Scientist: How does a binder cover a greasy patch while accommodating charges of both signs along its edge? That is the problem on this TFIIS-type domain-containing protein from Flavobacteriaceae, paired here with a 72-residue minibinder.

The target sequence is: MIDSIISGWRNFIDKSEVTEKVAMKRASICAQCEYAKKGKLLLFLKDSLSEIEGMYCSDCGCPLSPKVRSNDNCPNDKW

The starting binder is: NPLMTDKEISKGFRKVARRVLKEMGPGRSASAVEEAFLDRIYESDKYKNDSPDSASKVMTETMSEIIKAVNQ

The two are predicted to dock like this:
């Protein structure tokens, strides 16, 4: 469980081409999601995927930048 | 092992973060400090059984503190 959280943060810190292709698809889904919210504490997270920058999922409480790059699934099964 | 509370996880993560910041010293990039912190948490067995939601929340708070400390 913690391994998936660590993997998401690691992939966000050290991006790869394969990971970013997956992240881009997931980000476009999350950007349209009702659970995607802007977080004041997330202003430090800069992301080239600007549609999820500074956002978190209000369902699982996870910032989207590491979440879309994790081995986890969407809590609402959208990806 | 029994499940840790959010406060117990936070205490552990902050302890690791403080040690990494102290050991690496000023002048290290935020990413280098972040990776060192993640490496230490990954190698620990303490957090393997925790709730994903609790661990994710505490991780986010701890990473914010690391980045603030590095950017000062």
């Amino acid at each position: 469980m913690i391994d998936s959280i660590i993997s998401g943060w690691r992939n966000f810190i050290d991006k790869s081409e394969v990971t970013e292709k997956v992240a881009m698809k997931r980000a476009s889904i999350c950007a349209q999601c009702e659970y995607a919210k802007k977080g004041k504490l997330l202003l430090f997270l800069k992301d080239s995927l600007s549609e999820i920058e500074g956002m978190y999922c209000s369902d699982c409480g996870c910032p989207l930048s590491p979440k879309v790059r994790s081995n986890d699934n969407c809590p609402n099964d959208k990806w | 092992n029994p499940l840790m509370t959010d406060k117990e996880i936070s205490k552990g993560f902050r302890k690791v973060a403080r040690r990494v910041l102290k050991e690496m010293g000023p002048g290290r990039s935020a990413s280098a400090v972040e990776e060192a912190f993640l490496d230490r948490i990954y190698e620990s067995d303490k957090y393997k059984n925790d709730s994903p939601d609790s661990a994710s929340k505490v991780m986010t708070e701890t990473m914010s503190e690391i980045i603030k400390a590095v950017n000062q």

Colleague: The binder's second and third helices face a largely helical target surface, where I2, I5, I6, W9, I13 and F44 are hydrophobic and D3, R10 and D14 are charged. All structures and outcomes here are computed predictions, untested by experiment.

Scientist: Each variant builds on the best design so far. Binder T60, on helix 3, rests against target P63. With T60S, should we expect improvement?

Colleague: No, expect a decline. No reliable pose emerges, but the methyl group that serine lacks may help cover the proline ring.

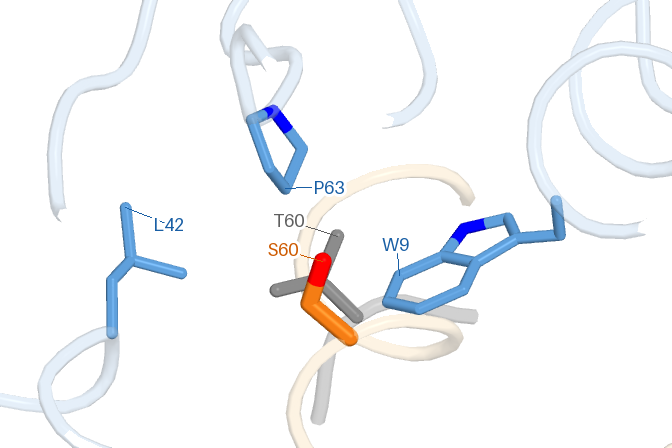
T60S near target W9, L42 and P63, with the old side chain gray, the new one orange and target residues blue. Here and below, any dashes link polar atoms that lie close in one sampled model; some don't hold up in repeat predictions, and the text doesn't count them.

Scientist: Binder I41 touches target I6, and binder I67 meets target F44. Should I41Q+I67Y go into affinity maturation?

Colleague: No; it is predicted to undermine binding badly. The binder's placement is uncertain. Both swaps bring polar groups to hydrophobic contacts, and either could be responsible.

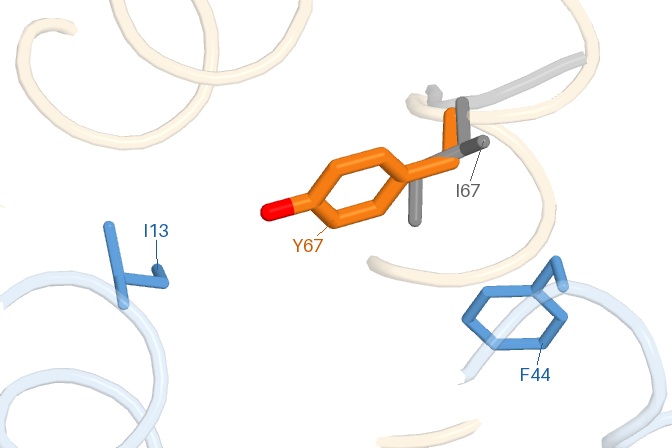
I67Y, overlaid on the earlier design's pose, with target I13 and F44.

Scientist: I41W+M63Y changes that same neighbor of target I6, plus the methionine against target W9. Stronger or weaker?

Colleague: Much weaker, the prediction says. There is no trustworthy pose to inspect, though one or both aromatic rings may be too bulky to fit.

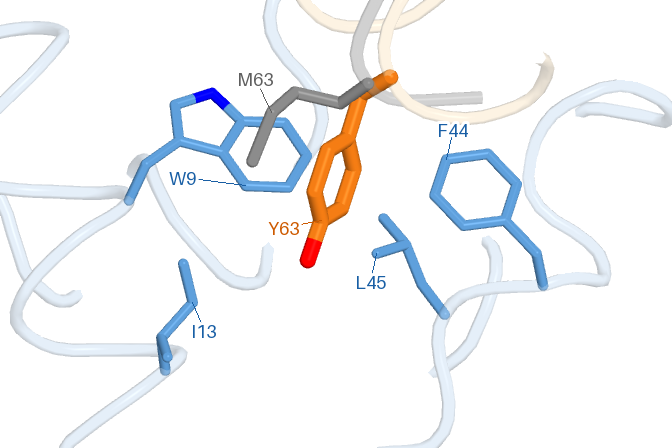
M63Y, overlaid on the earlier design's pose, with target W9, I13, F44 and L45.

Scientist: The binder's loop residue Y47 contacts target I2, and its S56 contacts target I5. True or false: Y47M+S56M weakens binding.

Colleague: True, as modelled. The new contacts are unresolved, so the cause is unclear; putting methionines near isoleucines does not ensure a fit.

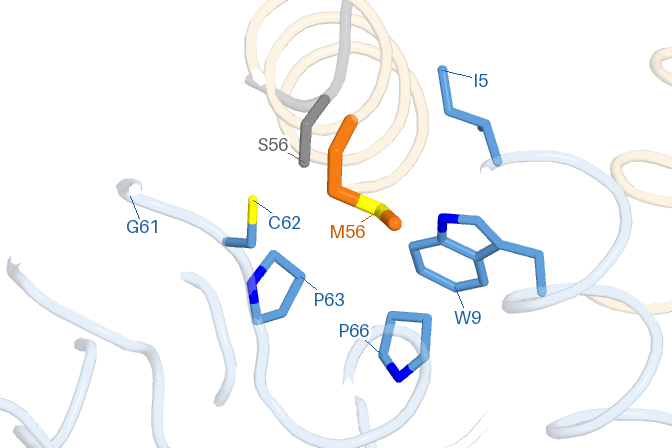
S56M with target I5, W9, G61, C62, P63 and P66.

Scientist: Binder L38, on helix 2, nestles among target I6, W9 and R10. Would L38I improve things?

Colleague: No, expect a steep decline, with no dependable pose. Isoleucine is as large as leucine but branches nearer the backbone, which probably suits this spot poorly.

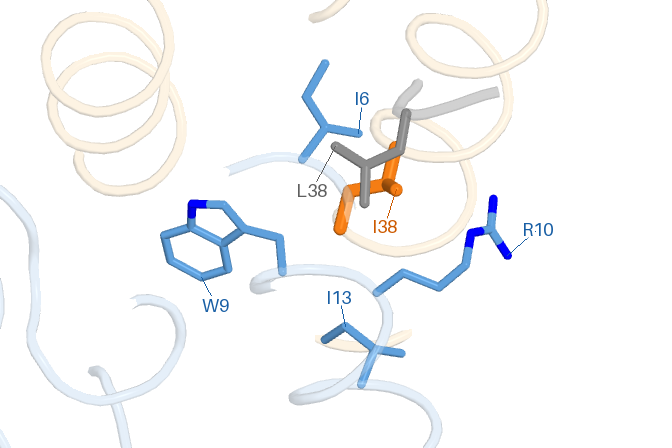
L38I with target I6, W9, R10 and I13.

Scientist: One turn along, binder Y42 lies against target D3 and I6. Is Y42E worth carrying forward?

Colleague: Yes; predicted binding rises sharply, making this the best design so far. E42 still touches I6 and forms a salt bridge with target R10. That pairing plausibly outweighs the nearby negative charge of D3 and the loss of binder I41's packing against I6.

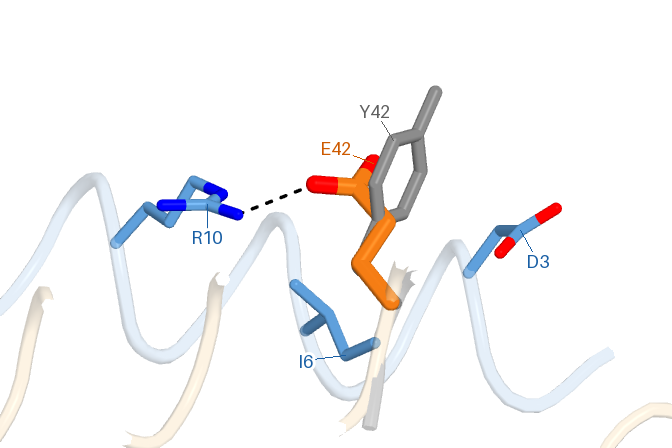
Y42E with target D3, I6 and R10.

Scientist: With E42 in place, binder L38 still meets target I6, W9 and R10. Is L38I stronger or weaker on this background?

Colleague: Again predicted to be much weaker. I38 reaches I6 and W9 but not R10, while binder E35 loses its bridge to R10 and its contact with target I13. The altered branching seems to unsettle neighboring contacts too.

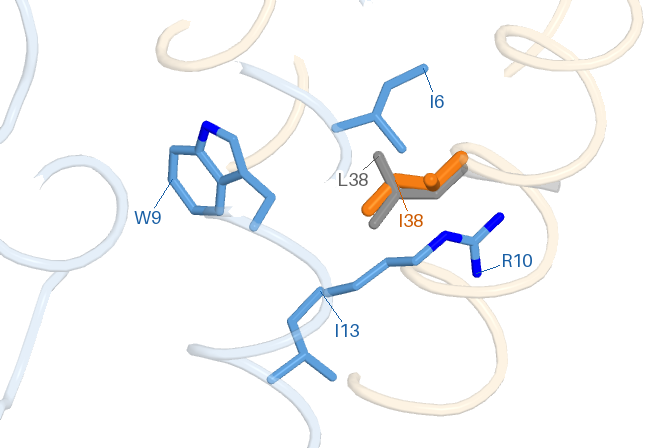
L38I with target I6, W9, R10 and I13.

Scientist: Binder F13, on helix 1, grazes target I2. Binder E35 pairs with target R10, touches I13 and sits near the like-charged D14. True or false: F13D+E35G weakens binding.

Colleague: True, and the predicted loss is large, with no clear pose. Glycine may loosen helix 2, or aspartate may disrupt hydrophobic packing around position 13.

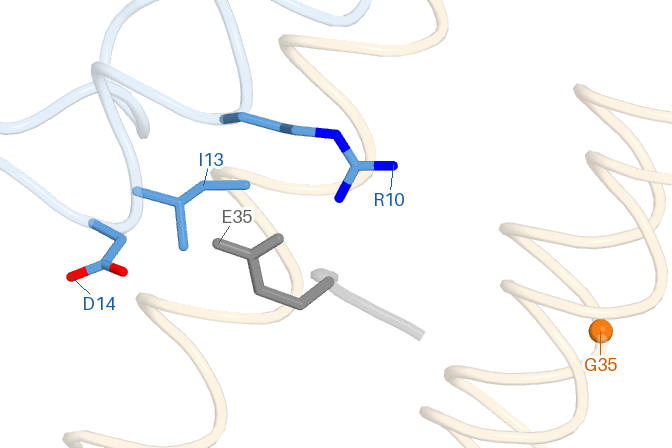
E35G, overlaid on the earlier design's pose, with target R10, I13 and D14.

Scientist: Binder E35 and D39 both form salt bridges with target R10. Should we expect a gain from E35K+D39I?

Colleague: No, expect a large decline. K35 touches target I13 and pairs with D14, but I39 finds no lasting partner. Removing two acidic partners of R10 together may cost more than the new bridge returns.

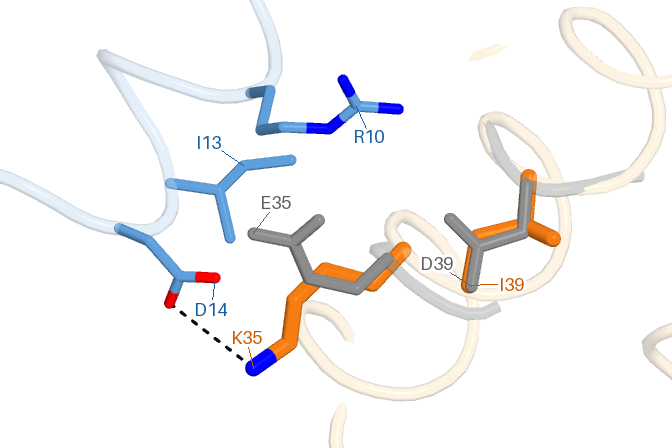
E35K+D39I with target R10, I13 and D14.

Scientist: E35K+D50A replaces that same glutamate and a binder loop residue that only brushes target M1. Should it advance?

Colleague: Yes; it is predicted to boost binding and becomes the best design so far. K35 keeps the I13 contact and bridges to target D14, A50 has no stable target contact, and binder E42 is no longer close to target D3. Turning repulsion into attraction at D14 likely helps while D39 and E42 remain to serve R10, although D50A may contribute.

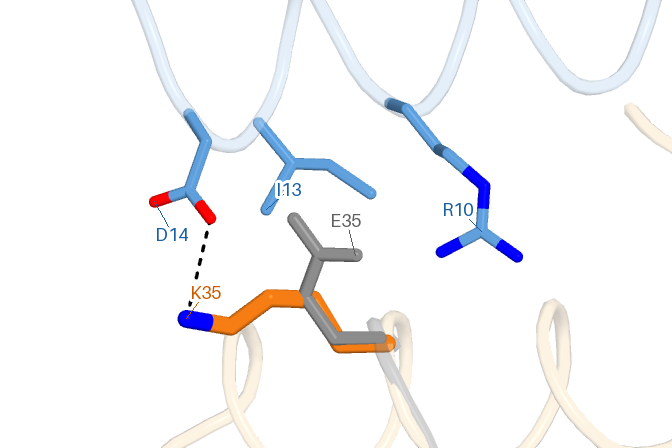
E35K with target R10, I13 and D14.

Scientist: L38F+K48R changes the leucine among target I6, W9 and R10, and a loop lysine that now has no steady target partner. Stronger or weaker?

Colleague: Far weaker in the prediction. F38 adds target I13 to its contacts as binder K35 loses it, binder I41 regains I6, and R48 stays unengaged. The ring may crowd its neighbors, though the pair doesn't isolate that effect.

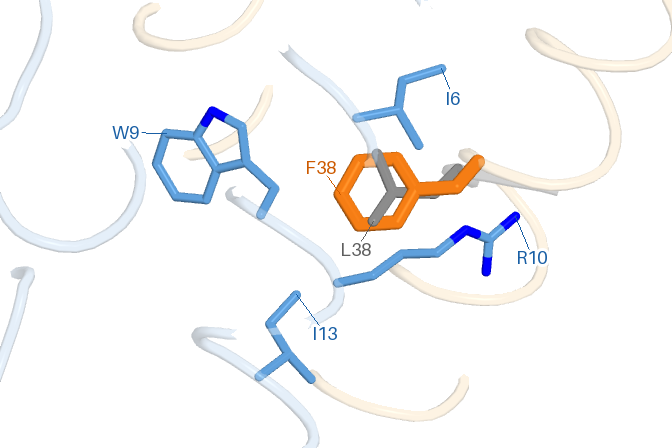
L38F with target I6, W9, R10 and I13.

Scientist: On helix 3, binder D53 skims target C60 and binder S64 touches target F44. True or false: D53K+S64V weakens binding.

Colleague: False; predicted binding strengthens, and this is now the best design so far. K53 settles against C60, and V64 touches both target L41 and F44. Binder K68 gains contact with F44 as T60 loses it. Valine plausibly suits that greasy patch better than serine, but either swap could supply the gain.

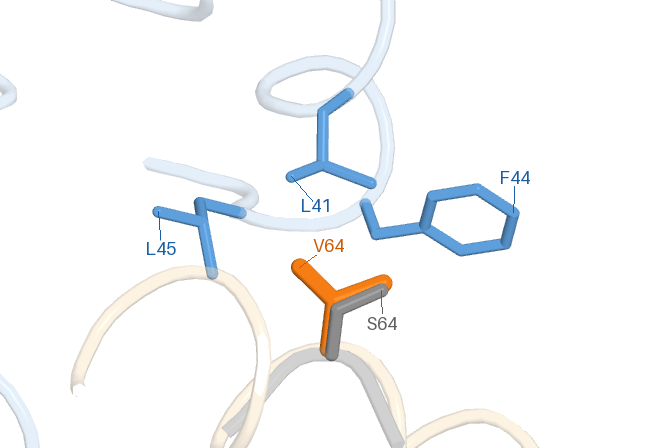
S64V with target L41, F44 and L45.

Scientist: Binder E34 leans on target I13, near L38's seat among I6, W9 and R10. Would E34M+L38G improve the binder?

Colleague: No, expect a severe decline. M34 reaches target W9 and I13, and binder I41 picks up I6, but G38 scarcely reaches I6. Glycine probably leaves a cavity that those additions cannot offset.

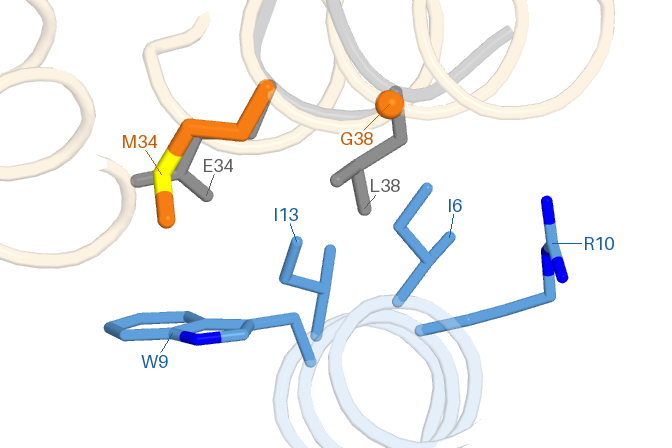
E34M+L38G with target I6, W9, R10 and I13.

Scientist: E34M+D39I alters the same I13 neighbor along with the aspartate bridging to target R10. Does it belong in affinity maturation?

Colleague: Optional; predicted binding is about the same, so it is not carried forward. M34 again spans target W9 and I13, while I39 hardly touches R10. Added packing might balance the lost bridge, or both changes might matter little here.

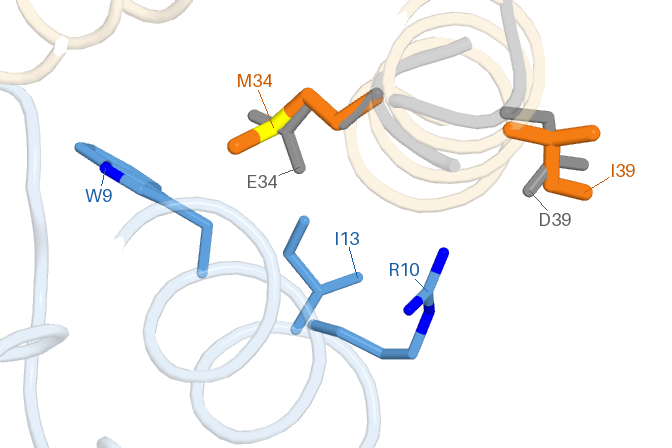
E34M+D39I with target W9, R10 and I13.

Scientist: Binder M59, on helix 3, lies across target I5 and W9. Which word fits M59V, stronger or weaker?

Colleague: Weaker, by prediction. V59 keeps both partners, while binder Y47 loses target I2 and binder I41 gains I6. The shorter, branched side chain may fill the space less well and shift the binder.

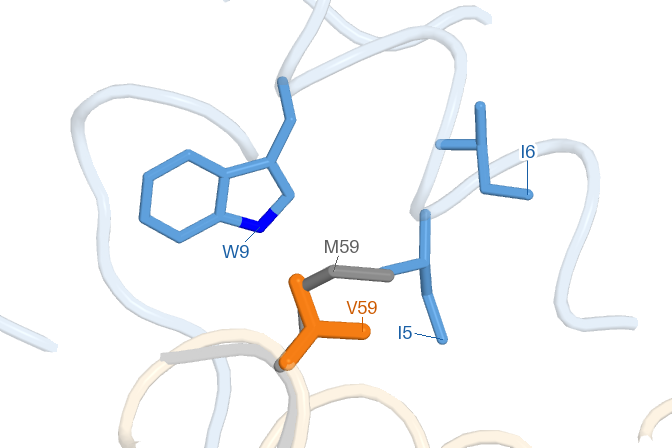
M59V with target I5, I6 and W9.

Scientist: Binder K35 touches target I13 and pairs with D14, and binder A55 meets target I2. True or false: K35R+A55I weakens binding.

Colleague: False; computed binding barely shifts, and neither swap is kept. R35 preserves the D14 bridge but loses lysine's packing. I55 reaches I2 and I5, while binder Y47 loses I2, and S56 and M59 lose I5. It looks like an exchange of contacts with little net benefit.

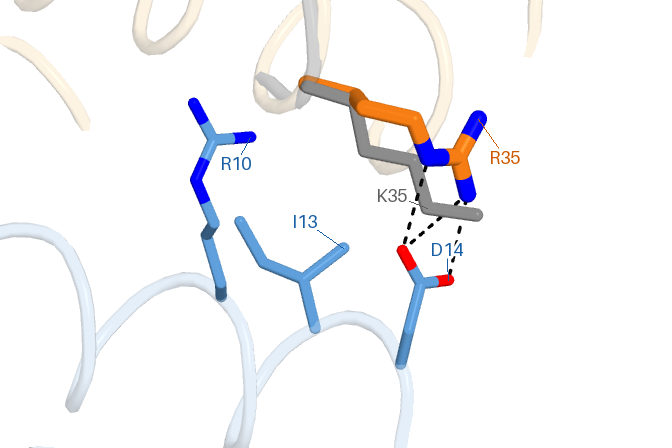
K35R with target R10, I13 and D14.

Scientist: Binder I41 now only grazes target I2 and I6. Should we expect I41L to help?

Colleague: No, expect no meaningful change, so I41 stays. L41 just brushes I6. Branching presumably matters little where contact is so light.

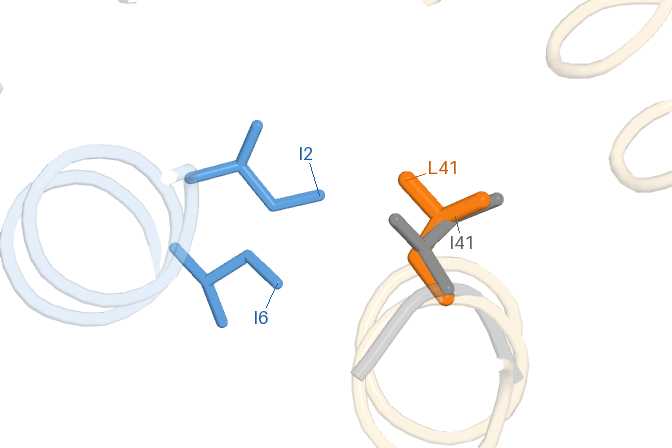
I41L with target I2 and I6.

Scientist: Which design ranks highest overall?

Colleague: The one carrying E35K+Y42E+D50A+D53K+S64V. It has a confidently modelled interface and is predicted to bind far better than the start.

Its sequence is: NPLMTDKEISKGFRKVARRVLKEMGPGRSASAVEKAFLDRIEESDKYKNASPKSASKVMTETMVEIIKAVNQ

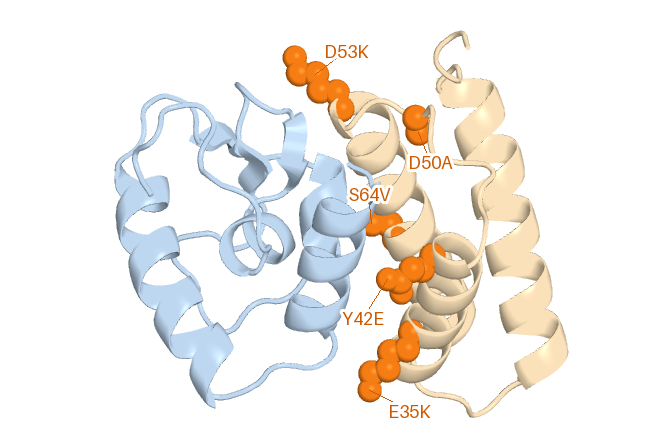
The final complex, with the target pale blue, the binder pale orange and side chains that differ from the start as orange spheres.

Scientist: So what does this target want from a binder?

Colleague: The predictions favor a closely fitted hydrophobic center. Binder L38 sits among target I6, W9 and R10, and even isoleucine is a poor substitute. Methionine beats valine at binder position 59, against target I5 and W9, and threonine beats serine at 60, against P63. Binder M63 covers W9, while V64 and I67 cover F44, though the evidence for these three comes from paired swaps.

Around that center, they favor complementary charges: acidic binder residues at 39 and 42 for target R10, and a basic one at 35 for target D14. Y42E is the only gain traced to a single swap. They disfavor reshaping L38 or replacing the acids at 35 and 39 while giving nothing back in packing. Variants with glycine in helix 2 or bigger aromatic rings in the center also rank poorly, and extra contacts offer little when neighboring residues lose theirs.